# Mutating a minibinder against the MPN domain of ABO_0214

The target was the MPN domain of the UPF0758 protein ABO_0214 from Alcanivorax borkumensis.

Target sequence: PLDNPDKAGQLLTAQLRGLPFEVFACLFLDNKHRLIAFEKLFQGTIDAAAVYPREVVRRAMEHNAAAVILAHNHPSGVAEPSQSDHAITRRLVEALGLVEVRVLDHLVIGDGGWVSLASRGAV

Starting binder sequence: DDDDDDDSVSRYRRGNRRRRRGRRSNGILSPSELEEFEEYAERNVRHFREHGYSPEEEYTFERYERVLRILRRLRREQ

Here is the predicted structure of the unmutated complex.
């Protein structure tokens, strides 16, 4: 089970570090936080208009997920979250909350590590 | 000792997050999108009622029942 941010961060870094473009991805988790599926959902420049809450909600319901961990990489290698990253996170928390899917975290993946928005109080 | 909180060593909080007042959709999902998800929840609830469910599926069934009630209420309030 993915029961702490270090486990999720290691997994997501292995999958997303070094990509030459932004990828927005989700870990879909059951009610015991076990991984159901990992999906890369959107690619290209990731901003509020490129992330579609409906699609994230649809995938979460199709997986019967109880929780999700959000992630994306910065091709620059710098893991510092942008204001757009915060806005995307708030929108997804709101949308997924309507269908009782809890957003546990949003991890931003860079070359030297990752940043957890939950660790910063943003989730 | 099963309540020893070994899953609470998870750094992700569980539990009683303070509830905000009844959530309005606020446009994050459109009326047609809310209807799509209501129909999806209805289909799943009907499936479980007609065919039964395993103990592992009970959480999912109960969640879909709650989600269905929430989505129906939001539609009535729109």
């Amino acid at each position: 089970p993915l029961d702490n941010p270090d486990k999720a961060g290691q997994l997501l870094t292995a999958q997303l570090r070094g990509l030459p473009f932004e990828v927005f991805a989700c870990l879909f988790l059951d009610n015991k936080h076990r991984l159901i599926a990992f999906e890369k959902l959107f690619q290209g420049t990731i901003d509020a208009a490129a992330v579609y809450p409906r699609e994230v909600v649809r995938r979460a319901m199709e997986h019967n997920a109880a929780a999700v961990i959000l992630a994306h990489n910065h091709p620059s290698g710098v893991a510092e979250p942008s204001q757009s990253d915060h806005a995307i996170t708030r929108r997804l928390v709101e949308a997924l909350g309507l269908v009782e899917v809890r957003v546990l975290d949003h991890l931003v993946i860079g070359d030297g590590g990752w940043v957890s928005l939950a660790s910063r109080g943003a989730v | 000792d099963d309540d020893d909180d070994d899953d609470s060593v998870s750094r992700y909080r569980r539990g009683n997050r303070r509830r905000r007042r009844g959530r309005r959709s606020n446009g994050i999902l459109s009326p047609s999108e809310l209807e799509e998800f209501e129909e999806y929840a209805e289909r799943n609830v009907r499936h479980f009622r007609e065919h039964g469910y395993s103990p592992e599926e009970e959480y999912t069934f109960e969640r879909y029942e709650r989600v269905l009630r929430i989505l129906r209420r939001l539609r009535r309030e729109q």

Nothing was measured in a lab: every structure and every effect came from computer prediction.

## 1. F37G

We began by evaluating F37G, and this binder was predicted to bind far more weakly than its parent, the starting design. Phe37, in the binder's second helix, had lain against Arg54, Val57, Arg58 and Met61 on a target helix. With glycine there, the model could no longer place the binder reliably. The ring had probably covered a greasy patch formed by the valine, the methionine and the arginine stems. Glycine offers no such cover and also tends to loosen helices. We kept the parent.

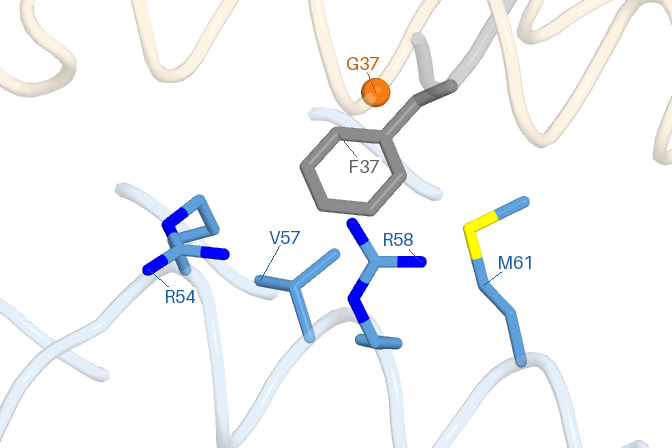
F37G beside target Arg54, Val57, Arg58 and Met61, with the old side chain gray, the new one orange and target residues blue, as in all the close-ups. These views use one predicted model apiece and draw its polar contacts as dashes; the text follows the consensus of the predictions, so the two can differ.

## 2. L34V

Following L34V, predicted binding to the target was essentially unaltered. Leu34, also in the binder's second helix, had only grazed target Leu98, and the shorter valine made no lasting contact. Elsewhere, binder Leu74 settled against Leu98 and binder Tyr12 against target Asp3. The original touch was apparently dispensable or easily replaced, and the mutation was not retained.

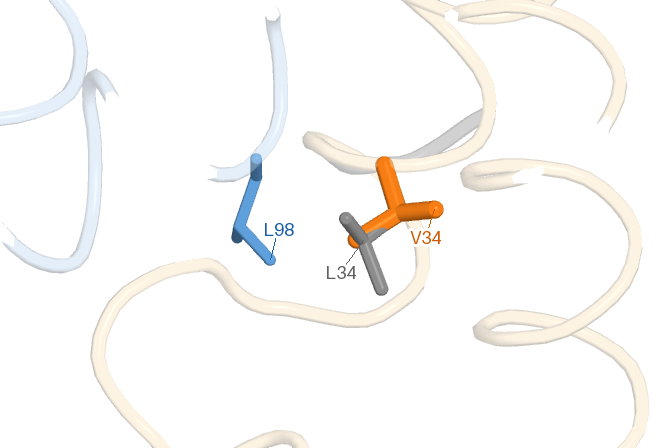
L34V with target Leu98.

## 3. R13G

The binder with R13G was a comparable hit to the parent in the prediction. Arg13, in the binder's first helix, had no regular partner on the target, and the glycine just brushed target Arg102. Removing a large side chain seemed to cost little where it had no interface job. The parent stayed.

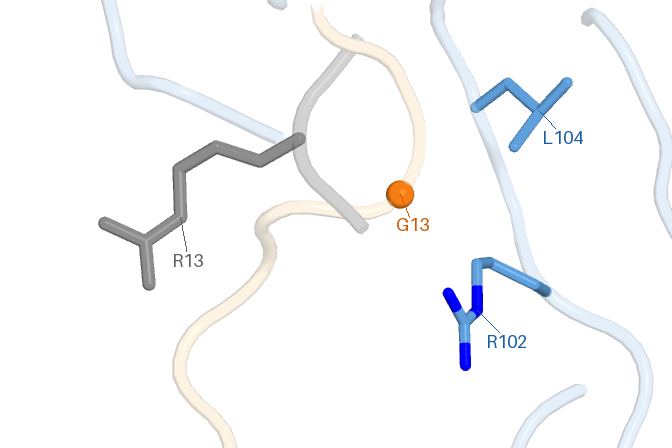
R13G near target Arg102 and Leu104, with the old binder laid onto the new pose.

## 4. R66I

The effect of R66I on predicted binding was detrimental. Arg66, in the binder's third helix, had rested against Glu100 in a target loop and formed a salt bridge with it. Isoleucine is shorter and uncharged, and the variant had no dependable docked position. Losing the charge pair was the likely cause, so Arg66 stayed.

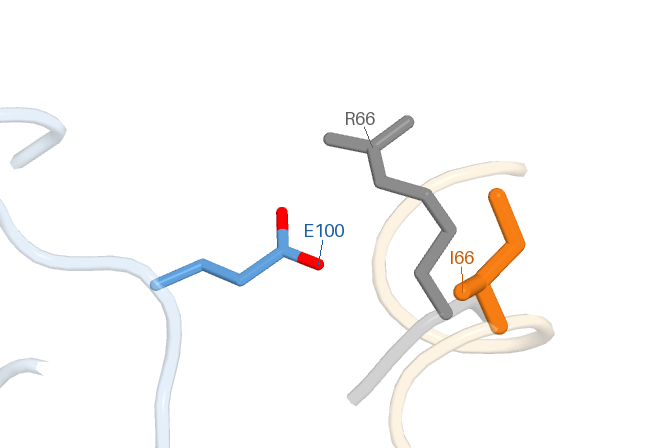
R66I and target Glu100, with the variant laid onto the earlier design's pose.

## 5. R66Y

Next came R66Y, at the same position, and here predicted binding worsened. Once more, the arginine's packing and salt bridge with target Glu100 gave way to an uncertain placement. Tyrosine is large and can donate a hydrogen bond, but it carries no positive charge. Together, the two substitutions suggested that this site valued charge, since neither a greasy side chain nor a bulky one could stand in. We kept the arginine.

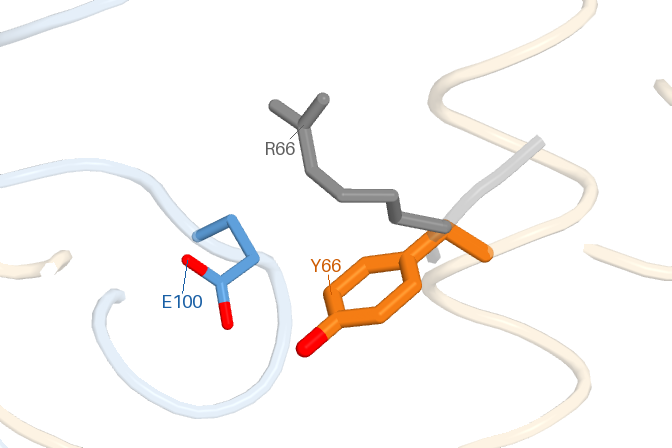
R66Y with target Glu100.

## 6. R11A and R13Y

We then assessed the variant carrying R11A and R13Y, whose predicted binding was on par with the parent's. Both positions lay in the binder's first helix. Arg11 had skimmed target Pro5, a touch that alanine lost, while neither arginine nor tyrosine at position 13 engaged the target consistently. These side chains appeared peripheral, and neither mutation was carried forward.

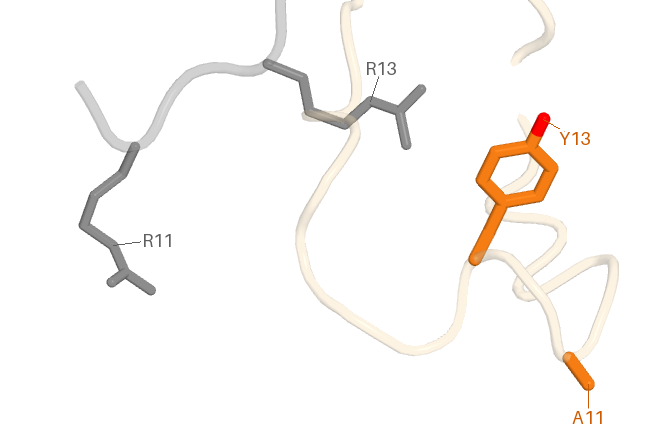
R13Y and R11A, with the old binder laid onto the new pose and no target residue close enough to draw.

## 7. N44K

We evaluated N44K, and this binder was predicted to bind more strongly than the parent. Asn44, in the binder's second helix, had made no sustained contact. The lysine formed a hydrogen bond with Asn64, in the target loop just past the helix bearing Met61. Its longer, flexible chain plausibly spanned a gap that asparagine could not. The binder also shifted on the target, and its Leu74 came against target Leu98, so the new hydrogen bond may not have been the whole story. This variant became the parent.

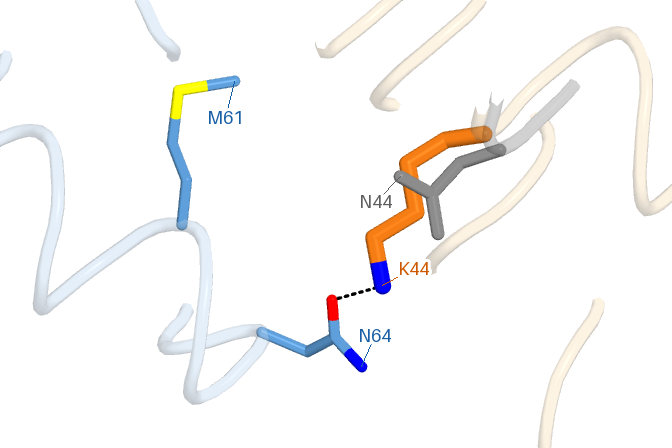
N44K with target Met61 and Asn64.

## 8. F37M

Following F37M, predicted binding was sharply reduced. The binder's phenylalanine had still been covering target Arg54, Val57, Arg58 and Met61, and with methionine no trustworthy complex emerged. Methionine is hydrophobic and comfortable in a helix, so this round told us more than the glycine had. Greasiness alone seemed insufficient, and the patch probably needed the broad, rigid face of a ring. Phe37 remained.

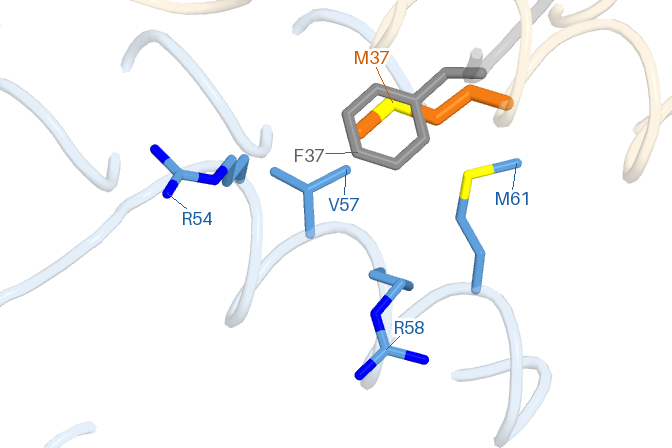
F37M with target Arg54, Val57, Arg58 and Met61.

## 9. E33M and E36S

The binder with E33M and E36S came out of the prediction as a far weaker hit than the parent. In the parent's second helix, Glu33 had leaned on target Arg54, and Glu36 had formed a salt bridge with that same arginine. The double mutant could not be positioned with confidence. It had lost both negative charges facing the target's Arg54 and Arg58, which was a reasonable explanation, although we could not divide the loss between the mutations. Both were discarded.

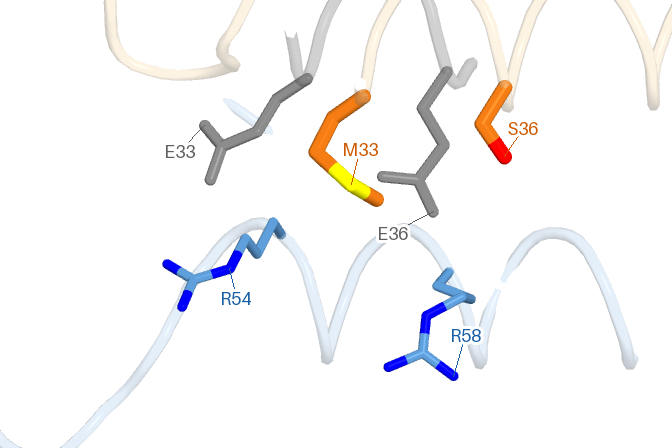
E33M and E36S with target Arg54 and Arg58.

## 10. R14I

The effect of R14I on predicted binding was strongly detrimental. Arg14, in the binder's first helix, had held no stable contact with the target. The isoleucine made a glancing contact with target Ser84, and the binder's placement changed. These contacts did not explain so large a drop, a reminder that a residue without a target partner is not always free to change. The parent stayed.

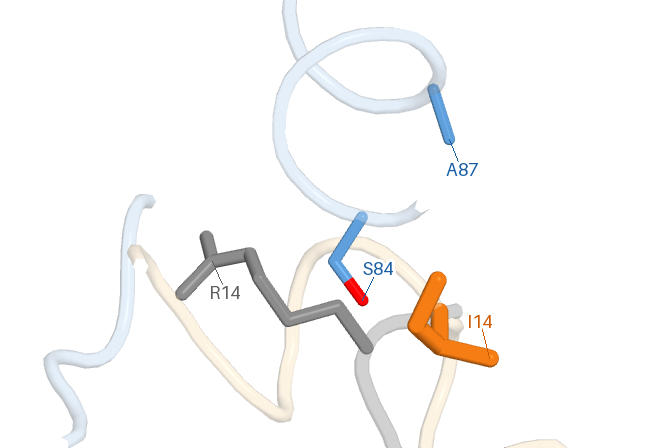
R14I near target Ser84 and Ala87, with the old binder laid onto the new pose.

## 11. G22R and Y40I

This round combined G22R and Y40I, and predicted binding improved greatly. Position 22, in a binder loop, had no persistent target contact as either glycine or arginine. Position 40, in the second helix, sat against target Met61 as tyrosine and still did as isoleucine.

Around them, the binder resettled. Its Glu36 moved its salt bridge from target Arg54 to Arg58, and its Lys44 gained a hydrogen bond to the backbone of target Met61, while binder Tyr64 lost its hydrogen bond to target Asn64. The more compact isoleucine may have let the helix seat better, or replacing glycine may have stiffened the loop. Neither mutation was tested alone, so the credit belonged to the pair, and both entered the new parent.

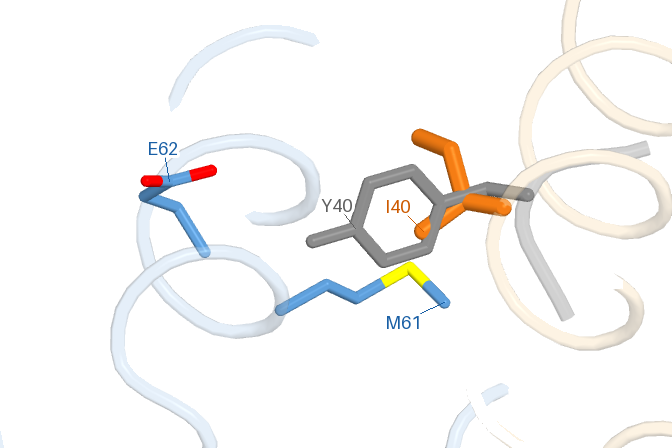
Y40I with target Met61 and Glu62.

## 12. E33D

We next assessed the E33D variant, and its predicted binding was level with the parent's. Binder Glu33 had both packed against target Arg54 and formed a salt bridge with it. The shorter aspartate kept the packing but lost the bridge. In the neighboring binder loop, Ile28 picked up target Pro53, and Leu29 traded target Leu98 for Arg54 and Ala95. That particular bridge thus seemed expendable, perhaps because the negative charge stayed nearby and the loop adjusted. We kept Glu33.

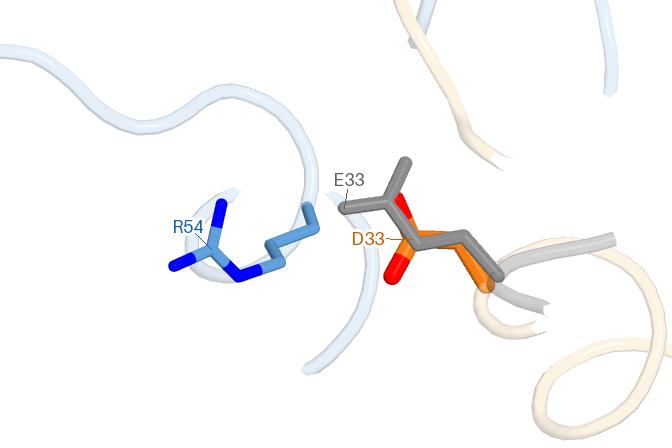
E33D with target Arg54.

## 13. R24M and V67N

We evaluated R24M together with V67N, and this binder was predicted to bind more weakly than the parent. In the binder's loop, Arg24 had hardly reached target Leu98, whereas methionine packed against Gly97 and Leu98. In the third helix, Val67 had rested on target Val99 and Glu100, and asparagine kept only Val99. Binder Arg63 also lost its hydrogen bond to the Val99 backbone.

There were gains too: binder Arg43 formed a salt bridge with target Glu62, Lys44 bonded to that residue's backbone, and binder Tyr64 regained its hydrogen bond to target Asn64. Added contacts evidently did not guarantee a better prediction. A polar amide against the greasy Val99 was a plausible culprit, but the pairing left that unproven. Neither mutation was kept.

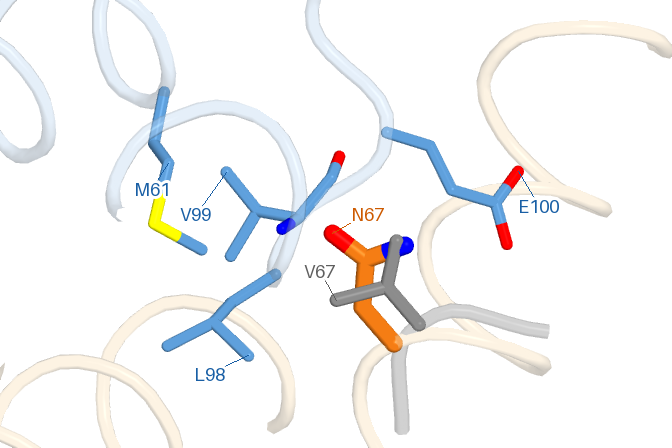
V67N with target Met61, Leu98, Val99 and Glu100.

## 14. N16Q

Following N16Q, predicted binding was practically unchanged. Neither asparagine nor the longer glutamine found a steady target partner from this spot in the binder's first helix. Binder Leu29 added a contact with target Arg54, with no evident benefit. We stayed with the parent.

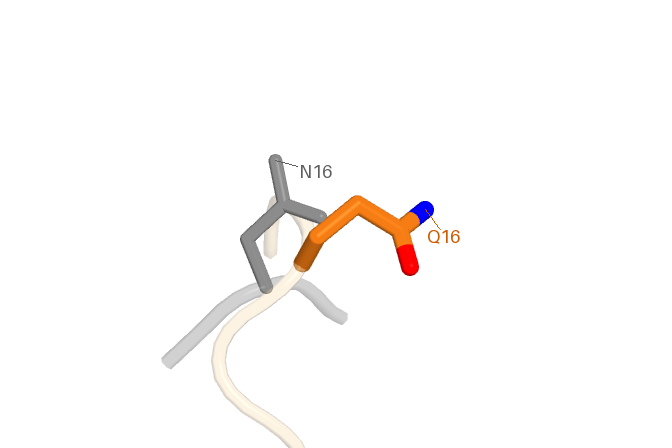
N16Q, with no target residue close enough to draw.

## 15. D1E and Y59Q

The binder with D1E and Y59Q was predicted to be a comparable hit to the parent. The binder's first residue stayed clear of the target in both forms. Tyr59, in the third helix, had lain against Asn31 in a target loop, and glutamine preserved that contact while adding a hydrogen bond. Binder Arg63 gained a hydrogen bond to Asn31 and packing against target Ala66, but gave up its bond to the backbone of target Val99. The exchanges may have cancelled out, and neither mutation was adopted.

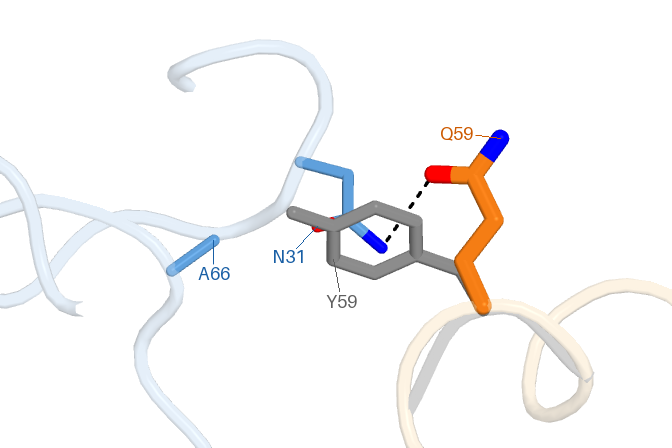
Y59Q with target Asn31 and Ala66.

## 16. Y53P

The effect of Y53P on predicted binding was neutral. Position 53 lay in the loop between the binder's second and third helices, and neither residue held on to the target. Binder Leu29 again picked up target Arg54. Proline restricts the backbone, but this loop apparently accommodated it. The parent was retained.

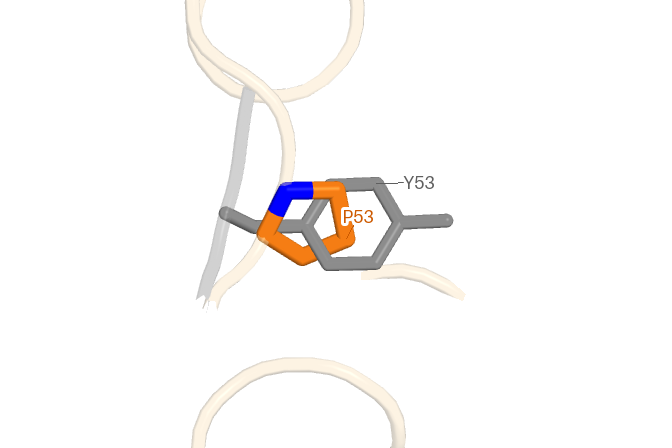
Y53P, with no target residue close enough to draw.

## What the target wanted

The best design was the one from round 11, carrying N44K, G22R and Y40I. It had a confidently modelled interface and was predicted to bind far better than the starting design.

Final binder sequence: DDDDDDDSVSRYRRGNRRRRRRRRSNGILSPSELEEFEEIAERKVRHFREHGYSPEEEYTFERYERVLRILRRLRREQ

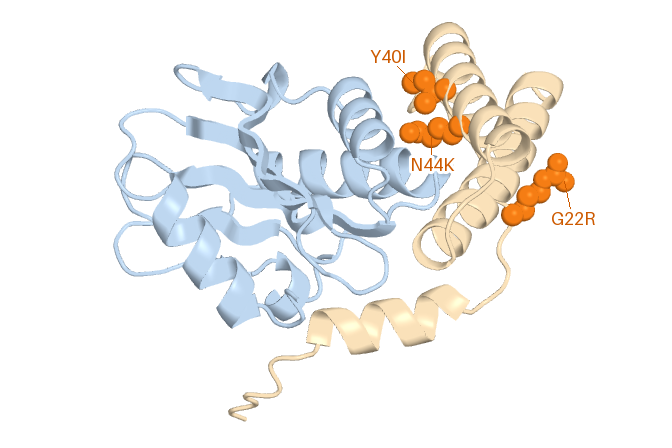
The whole final complex, with the target pale blue, the binder pale orange and the side chains that differ from the start shown as orange spheres.

Along the target helix from Arg54 to Met61, the predictions favored a hydrophobic center flanked by polar partners. Binder position 37 called for phenylalanine over glycine or methionine. Acidic residues at binder positions 33 and 36 faced target Arg54 and Arg58, with aspartate tolerated at 33. Isoleucine at binder position 40 suited target Met61, at least alongside Arg22, and a long hydrogen-bond donor, Lys44, reached target Asn64 and the Met61 backbone.

At target Val99 and Glu100, the predictions favored the positively charged binder Arg66 and, less certainly, the small hydrophobic Val67. Binder Arg63 and Tyr64 bonded to the target backbone, while Ile28 and Leu29 covered the target helix from Arg91 to Leu98, although none of these was mutated.

The changes to avoid, going by the predictions, were removing the ring at binder position 37, neutralizing 33 and 36 together, dropping the charge at 66, combining Met24 with Asn67 and, for reasons the contacts left unclear, placing isoleucine at 14.